Biochemist: Which surface of the archaeal large ribosomal subunit protein eL30 does this 93-residue minibinder cover?

The target is: MNINKAIRVAIDTGKVYMGSEETLNALINRKIKLAIVADNCLADKKADLKKFANLNKIHIFEFKGTSMELGAICGRPHVVAMLGIVESGDSDIFELGRRKE

The starting binder is: PTRPMDDAELDEIYRRHAEYLRERFPPDVDLSDDDSEYTEEQREAFREVRRRVLEDLGFDLDNVTVRRDGDRLIETLRKRDGDGEEVTLNIVT

Backbone model:
């Protein structure tokens, strides 16, 4: 599975919240099915993500890369530390929630 | 005839973009991913980095087409590869 491609296709053809604020708000409101977090996500935001994802039984996929790399994959000029996946579109992104390390 | 960038070409763009960001924003700088918190200077720096990456990879930034797809804007950038074939990059904004 090409993880970068899966993220890109989900953004292009599915429904995805980009950024820590939008993702955490969508998670609290039970709108997302999968969370993706960059390696260097700020500790307090990552703690909130873990808290609400556990309460809502949402899998967190830890992206192996920085928010600079994740932002580039998302087609943004700025960094992106979190993604909230609602609809996969044409991607196989939800397989990240089923994979064992 | 045109073709979309393949996965390897896209991965190279992502890698270069991250490298240029690291050059522009040293590791001791804590960057928010909330774009409402950026100063205008930071916004210009982000745009400059993206512009530099795309120019270095040969994209024509004077002929960007934009289309709306529902709530999304899709920008299409173009370049020619070594064989003269037109290659496209689509960016959702």

Structural biologist: It covers the target's N-terminal helix, the helix bearing M68 and A72, and the loop from G75 to A81, reaching across to S20. The structures are models, and every gain, loss or tie in binding is computed rather than measured. Each mutant is made from, and compared with, the best design so far, the incumbent.

Biochemist: What happens with Y14M and D34Q in the binder?

Structural biologist: The mutant scores below the incumbent. Binder Y14 lies against target N4, A72 and I73 and hydrogen-bonds to R8, a bond methionine is unlikely to replace. Binder D34 sits near the like-charged target E21, so neutralizing it looks harmless, but the mutant has no reliable pose and I cannot separate the two effects.

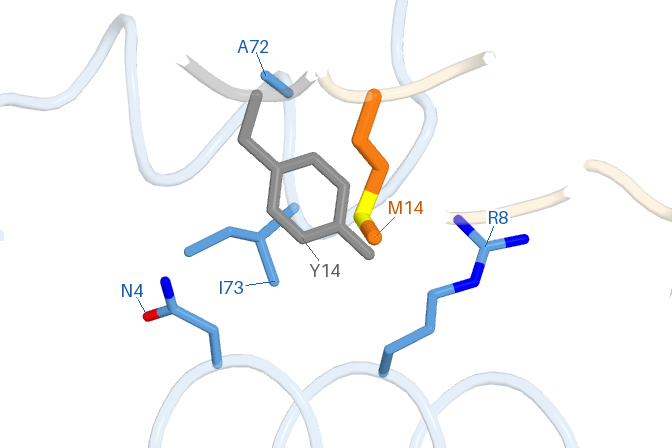
Y14M is shown with the old side chain in gray, the new one in orange, and target N4, R8, A72 and I73 in blue. Throughout, dashed lines are the polar contacts of just the one model drawn; the discussion ignores those that don't recur across predictions.

Biochemist: And D34L paired with F46N?

Structural biologist: Predicted binding is weaker, with no dependable placement. Binder F46, in the third helix, rests on target P77 and H78. Losing that aromatic face may outweigh any relief from removing the charge near target E21.

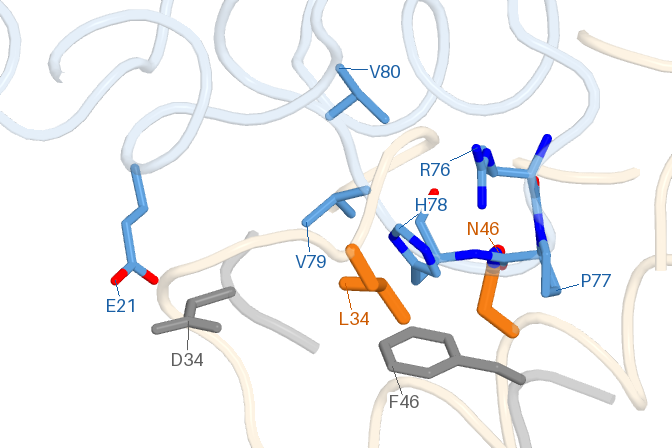
F46N and D34L are overlaid on the earlier pose, near target E21, P77 and H78.

Biochemist: What about the neighbors L31F and S32E?

Structural biologist: Their predicted effect is negative. Binder L31 meets target V79, which binder S32 only grazes. Extra bulk or charge may fit poorly there, though the new arrangement is too uncertain to tell.

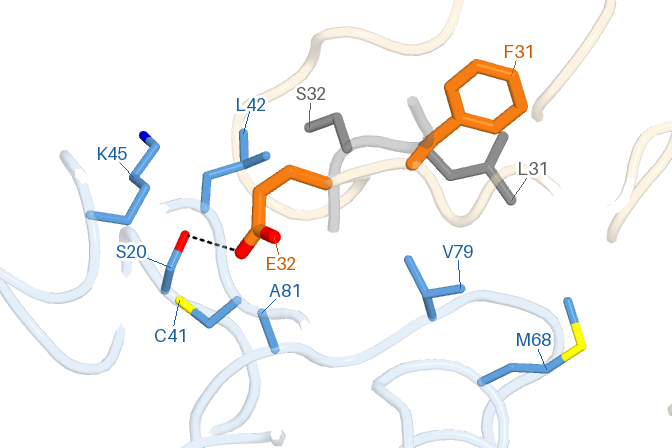
L31F and S32E appear with target S20, L42, K45 and V79.

Biochemist: How does D6S fare, just before the first helix?

Structural biologist: It scores about level with the incumbent and is not kept. Neither side chain holds a lasting contact with the target. Binder D11 gains a salt bridge to target R8, without evident benefit.

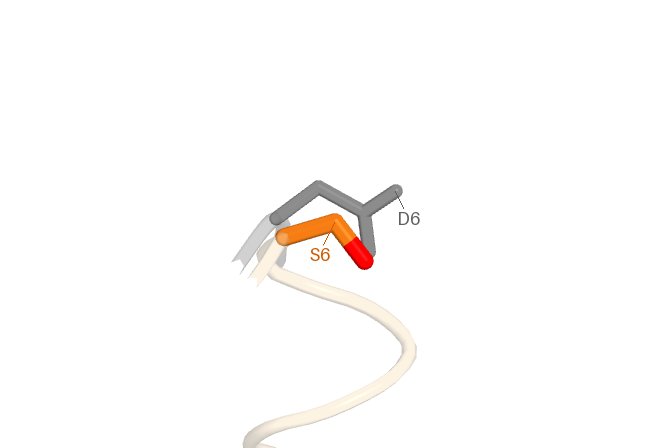
D6S is shown with no target residue close enough to draw.

Biochemist: What does D33A do?

Structural biologist: It weakens predicted binding and leaves the pose unresolved. Binder D33 nestles among target G19, S20, V79, V80 and A81, hydrogen-bonding to the S20 side chain and the backbones of S20 and A81. A methyl group cannot make those bonds, so the loop probably loses an anchor.

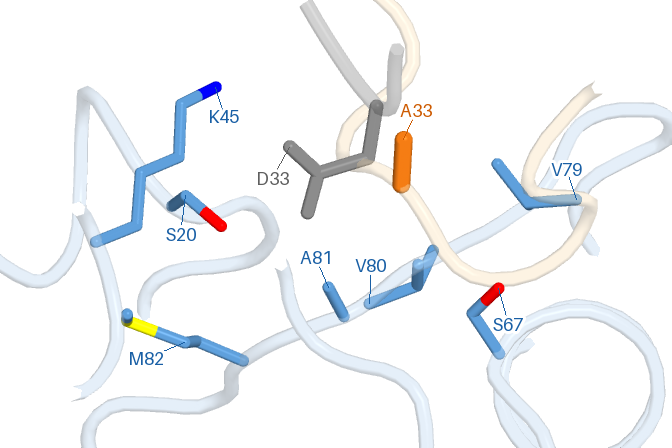
D33A is overlaid on the earlier pose, among target S20, V79, V80 and A81.

Biochemist: And D30L, in the second helix?

Structural biologist: That scores above the incumbent and takes its place. The aspartate only brushes target L42, whereas leucine lies against target M68 and V79 and its backbone hydrogen-bonds to S67. Binder L31 shifts from target V79 to N40 and L42. This largely nonpolar patch plausibly suits leucine better than a charged group.

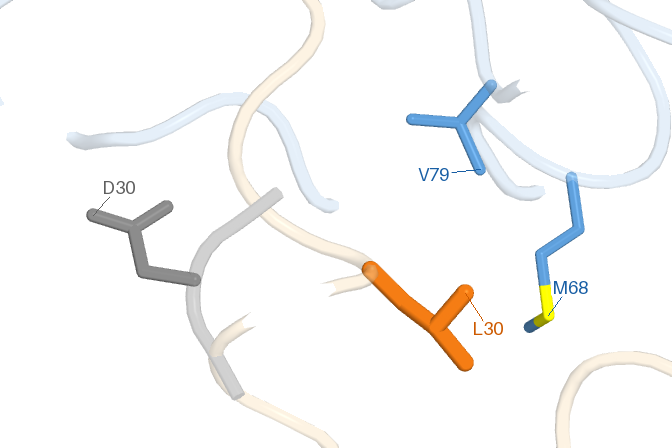
D30L is shown by target M68 and V79, with the old binder laid onto the new pose.

Biochemist: With L30 in place, what comes of Y14A and D35P?

Structural biologist: Predicted binding is stronger, and both replacements carry forward. Binder A14 gives up the hydrogen bond to target R8 but still touches A72 and I73. Binder P35 settles against target H78, which the aspartate hardly reaches, and may also stiffen its own loop. Either could supply the gain, which comes even though binder L30 loses its bond to target S67 and trades V79 for L42.

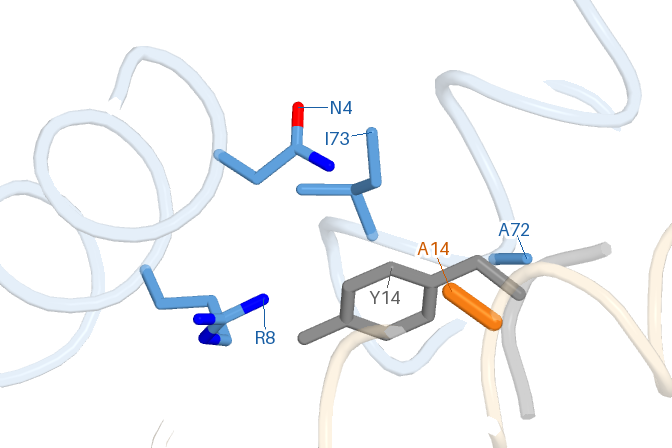
Y14A appears beside target N4, R8, A72 and I73.

Biochemist: How about L10F with T93D?

Structural biologist: The pair scores below the incumbent. Binder position 10 meets target R8 either way, but the salt bridge from binder D11 to that arginine disappears, perhaps disturbed by the ring. At the binder's C-terminus, D93 loses threonine's faint contact with target R76.

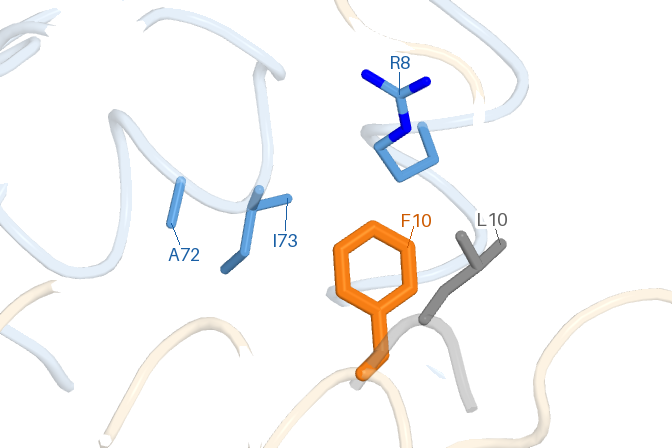
L10F is drawn with target R8, A72 and I73.

Biochemist: Suppose the replacements are D7R and F46K.

Structural biologist: The predicted effect is strongly negative, and no trustworthy pose emerges. Binder D7 forms salt bridges with target K5 and R8, which would be expected to repel arginine. F46K also removes the ring lying on target P77 and H78, so both are suspects.

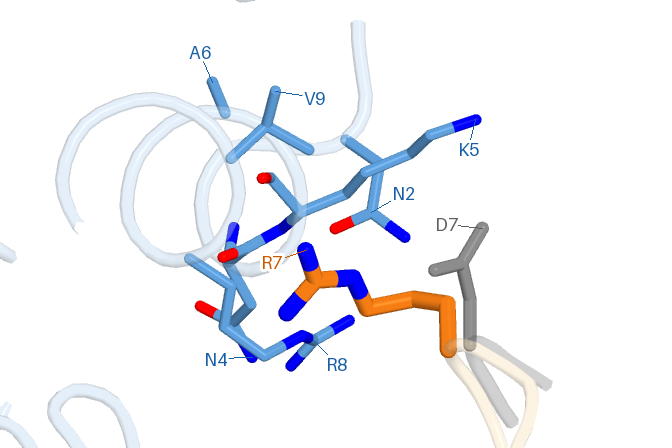
D7R is overlaid on the earlier pose, near target N2, N4, K5 and R8.

Biochemist: What of A14H together with R72N?

Structural biologist: That mutant scores far below the incumbent. Binder H14 still touches target A72 and I73, while binder N72 loses arginine's hydrogen bond to the backbone of target I11. Binder A18 also parts from target E69, and binder L30 from target L42, suggesting a shift that either replacement could cause.

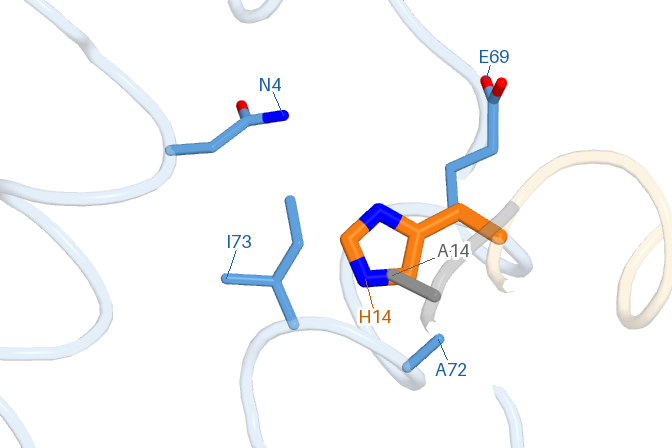
A14H is shown among target N4, E69, A72 and I73.

Biochemist: And R72D with T93D?

Structural biologist: Predicted binding weakens. Binder D72 loses the bond to target I11 and just skims target D12, a like charge, while binder D93 finds no stable partner. Binder R50 also lets go of target G75 and P77, which may cost more than a new hydrogen bond from binder N90 to target D12 returns.

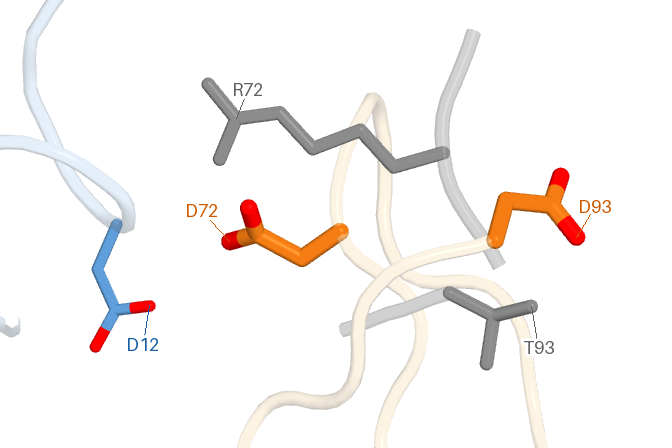
R72D and T93D appear with target D12, the old binder laid onto the new pose.

Biochemist: What does L21Y do by itself?

Structural biologist: It makes predicted binding much weaker. Binder L21, in the first helix, sits against target M68. I suspect the larger, more polar tyrosine cannot fit there, although no reliable pose is available to confirm it.

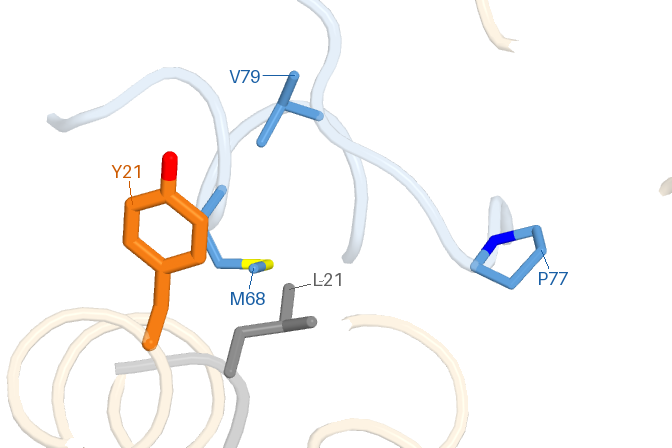
L21Y is drawn beside target M68, P77 and V79.

Biochemist: And L30F alone?

Structural biologist: It scores below the incumbent. Both side chains touch target L42, so the contacts do not explain the difference. Being hydrophobic is apparently not the whole requirement.

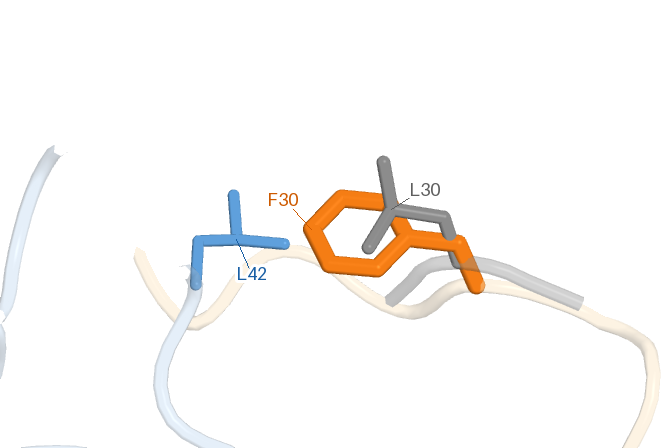
L30F appears next to target L42.

Biochemist: Where do D7Q and R50G land?

Structural biologist: Far below the incumbent, with the placement uncertain. Glutamine cannot keep the salt bridges to target K5 and R8. Glycine removes the side chain that rests on target P77 and hydrogen-bonds to the G75 backbone, and it may loosen the binder's third helix too.

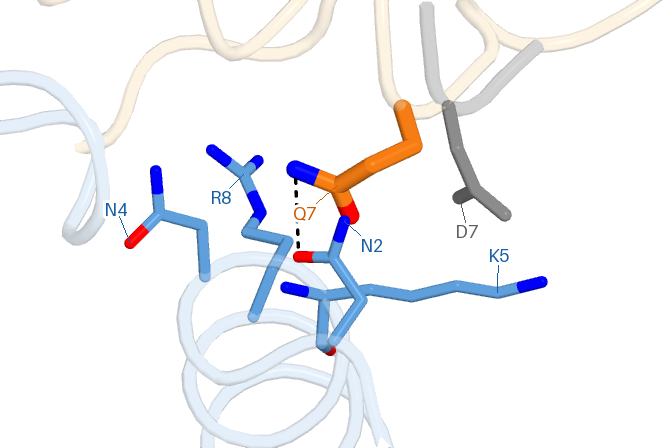
D7Q is shown with target N2, N4, K5 and R8.

Biochemist: What follows from A18R and P35Q?

Structural biologist: A large negative predicted effect, without a convincing pose. Binder A18 tucks against target M68 and E69, where arginine may lack room despite the nearby acid. P35Q meanwhile removes the proline ring from beside target H78.

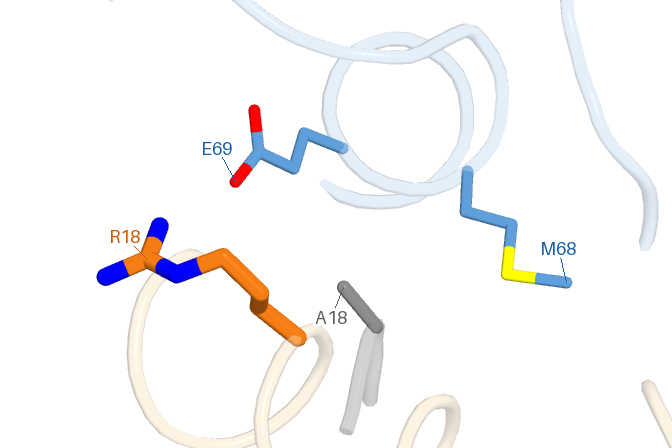
A18R is drawn by target M68 and E69.

Biochemist: How does I13F with T93D compare?

Structural biologist: It scores far above the incumbent and succeeds it. Binder F13 reaches target A72, whereas isoleucine has no consistent contact, and binder D93 hydrogen-bonds through its backbone to target R76. The binder's M5 backbone gains a bond to target K5, though binder D7 and D11 lose their salt bridges to target K5 and R8, respectively. Since T93D also occurs in two losing mutants, F13 is the tempting explanation, but neither replacement is tested alone.

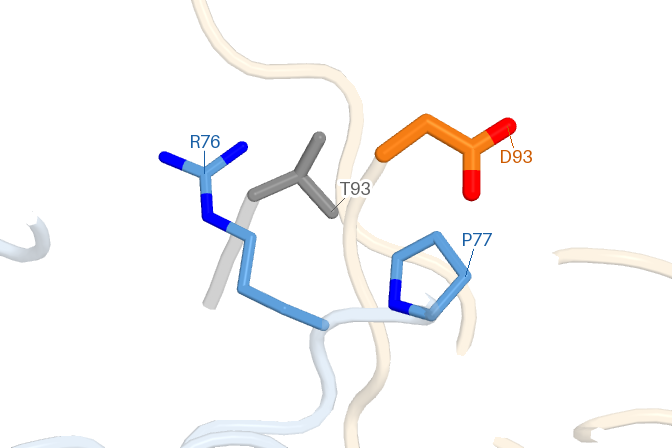
T93D appears near target R76 and P77, with the old binder laid onto the new pose.

Biochemist: From there, what about L30F and R50L?

Structural biologist: Predicted binding is far weaker. Binder position 30 moves from target V79 to L42. Binder L50 still touches target P77, but its side chain cannot hydrogen-bond to G75. That loss may add to the penalty L30F carries alone in the earlier background.

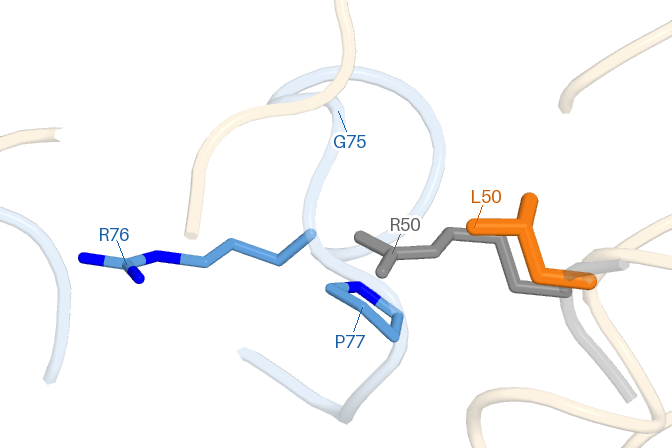
R50L is shown against target G75, R76 and P77.

Biochemist: And Y38H with R50K?

Structural biologist: The predicted effect is sharply negative. Binder H38 keeps the contact with target H78, but binder K50 loses the bond to target G75 and scarcely reaches P77. Some contacts with the target's N-terminal end vanish too. Positive charge alone may be insufficient at position 50, though histidine could share the blame.

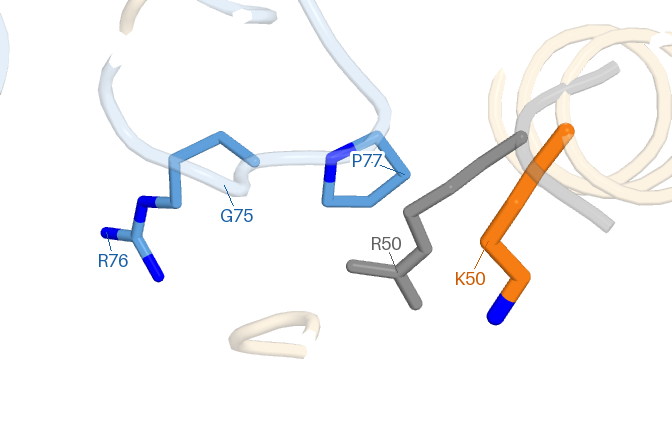
R50K is drawn with target G75, R76 and P77.

Biochemist: What happens with M5R and Y38L?

Structural biologist: The mutant scores far below the incumbent. Binder R5 loses the backbone bond to target K5, possibly through charge repulsion, and binder L38 only grazes target H78, where tyrosine makes fuller contact. The salt bridge from binder R22 to target E69 also goes.

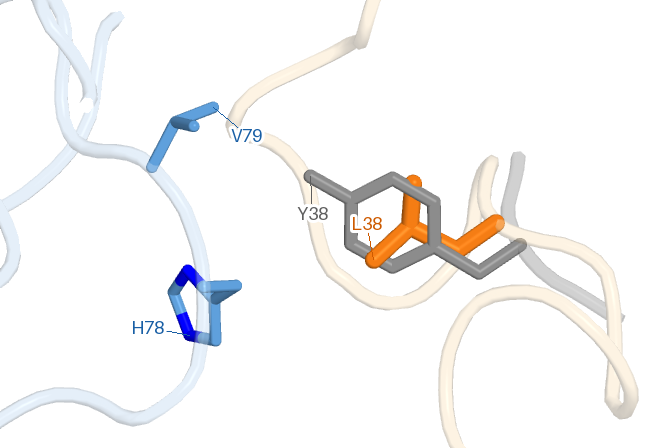
Y38L appears beside target H78 and V79.

Biochemist: Which design is best overall?

Structural biologist: The one carrying I13F, Y14A, D30L, D35P and T93D. It scores far above the start, and its interface is confidently predicted.

Its sequence is: PTRPMDDAELDEFARRHAEYLRERFPPDVLLSDDPSEYTEEQREAFREVRRRVLEDLGFDLDNVTVRRDGDRLIETLRKRDGDGEEVTLNIVD

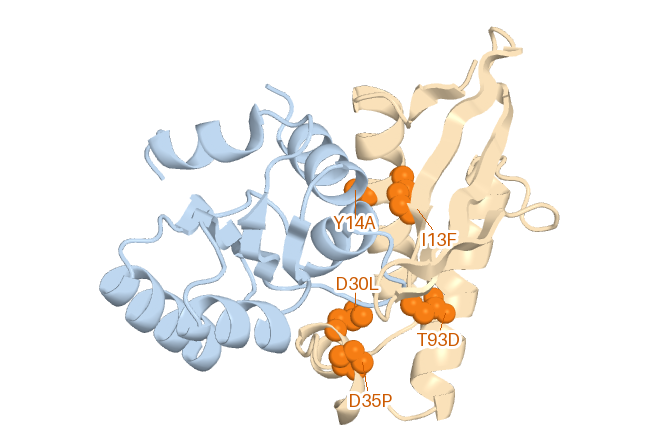
The whole final complex shows the target in pale blue and the binder in pale orange, with side chains that differ from the start as orange spheres.

Biochemist: So what does this target want from a binder?

Structural biologist: Along the binder's first helix, the predictions favor an acid at 7 near the target's basic N-terminal helix, phenylalanine at 13 against target A72, small residues at 14 and 18, and leucine at 21 on target M68. They also favor leucine at 30 near target V79, and aspartate at 33 bonding to target S20 and A81. Around target P77 and H78, they prefer the rings of binder P35, Y38 and F46, with binder R50 reaching the backbone of target G75.

The evidence is cleanest at binder positions 21, 30 and 33, where single replacements argue against tyrosine at 21, aspartate or phenylalanine at 30, and alanine at 33. The paired replacements suggest, less directly, avoiding arginine at 5, 7 or 18, and keeping the arginines at 50 and 72.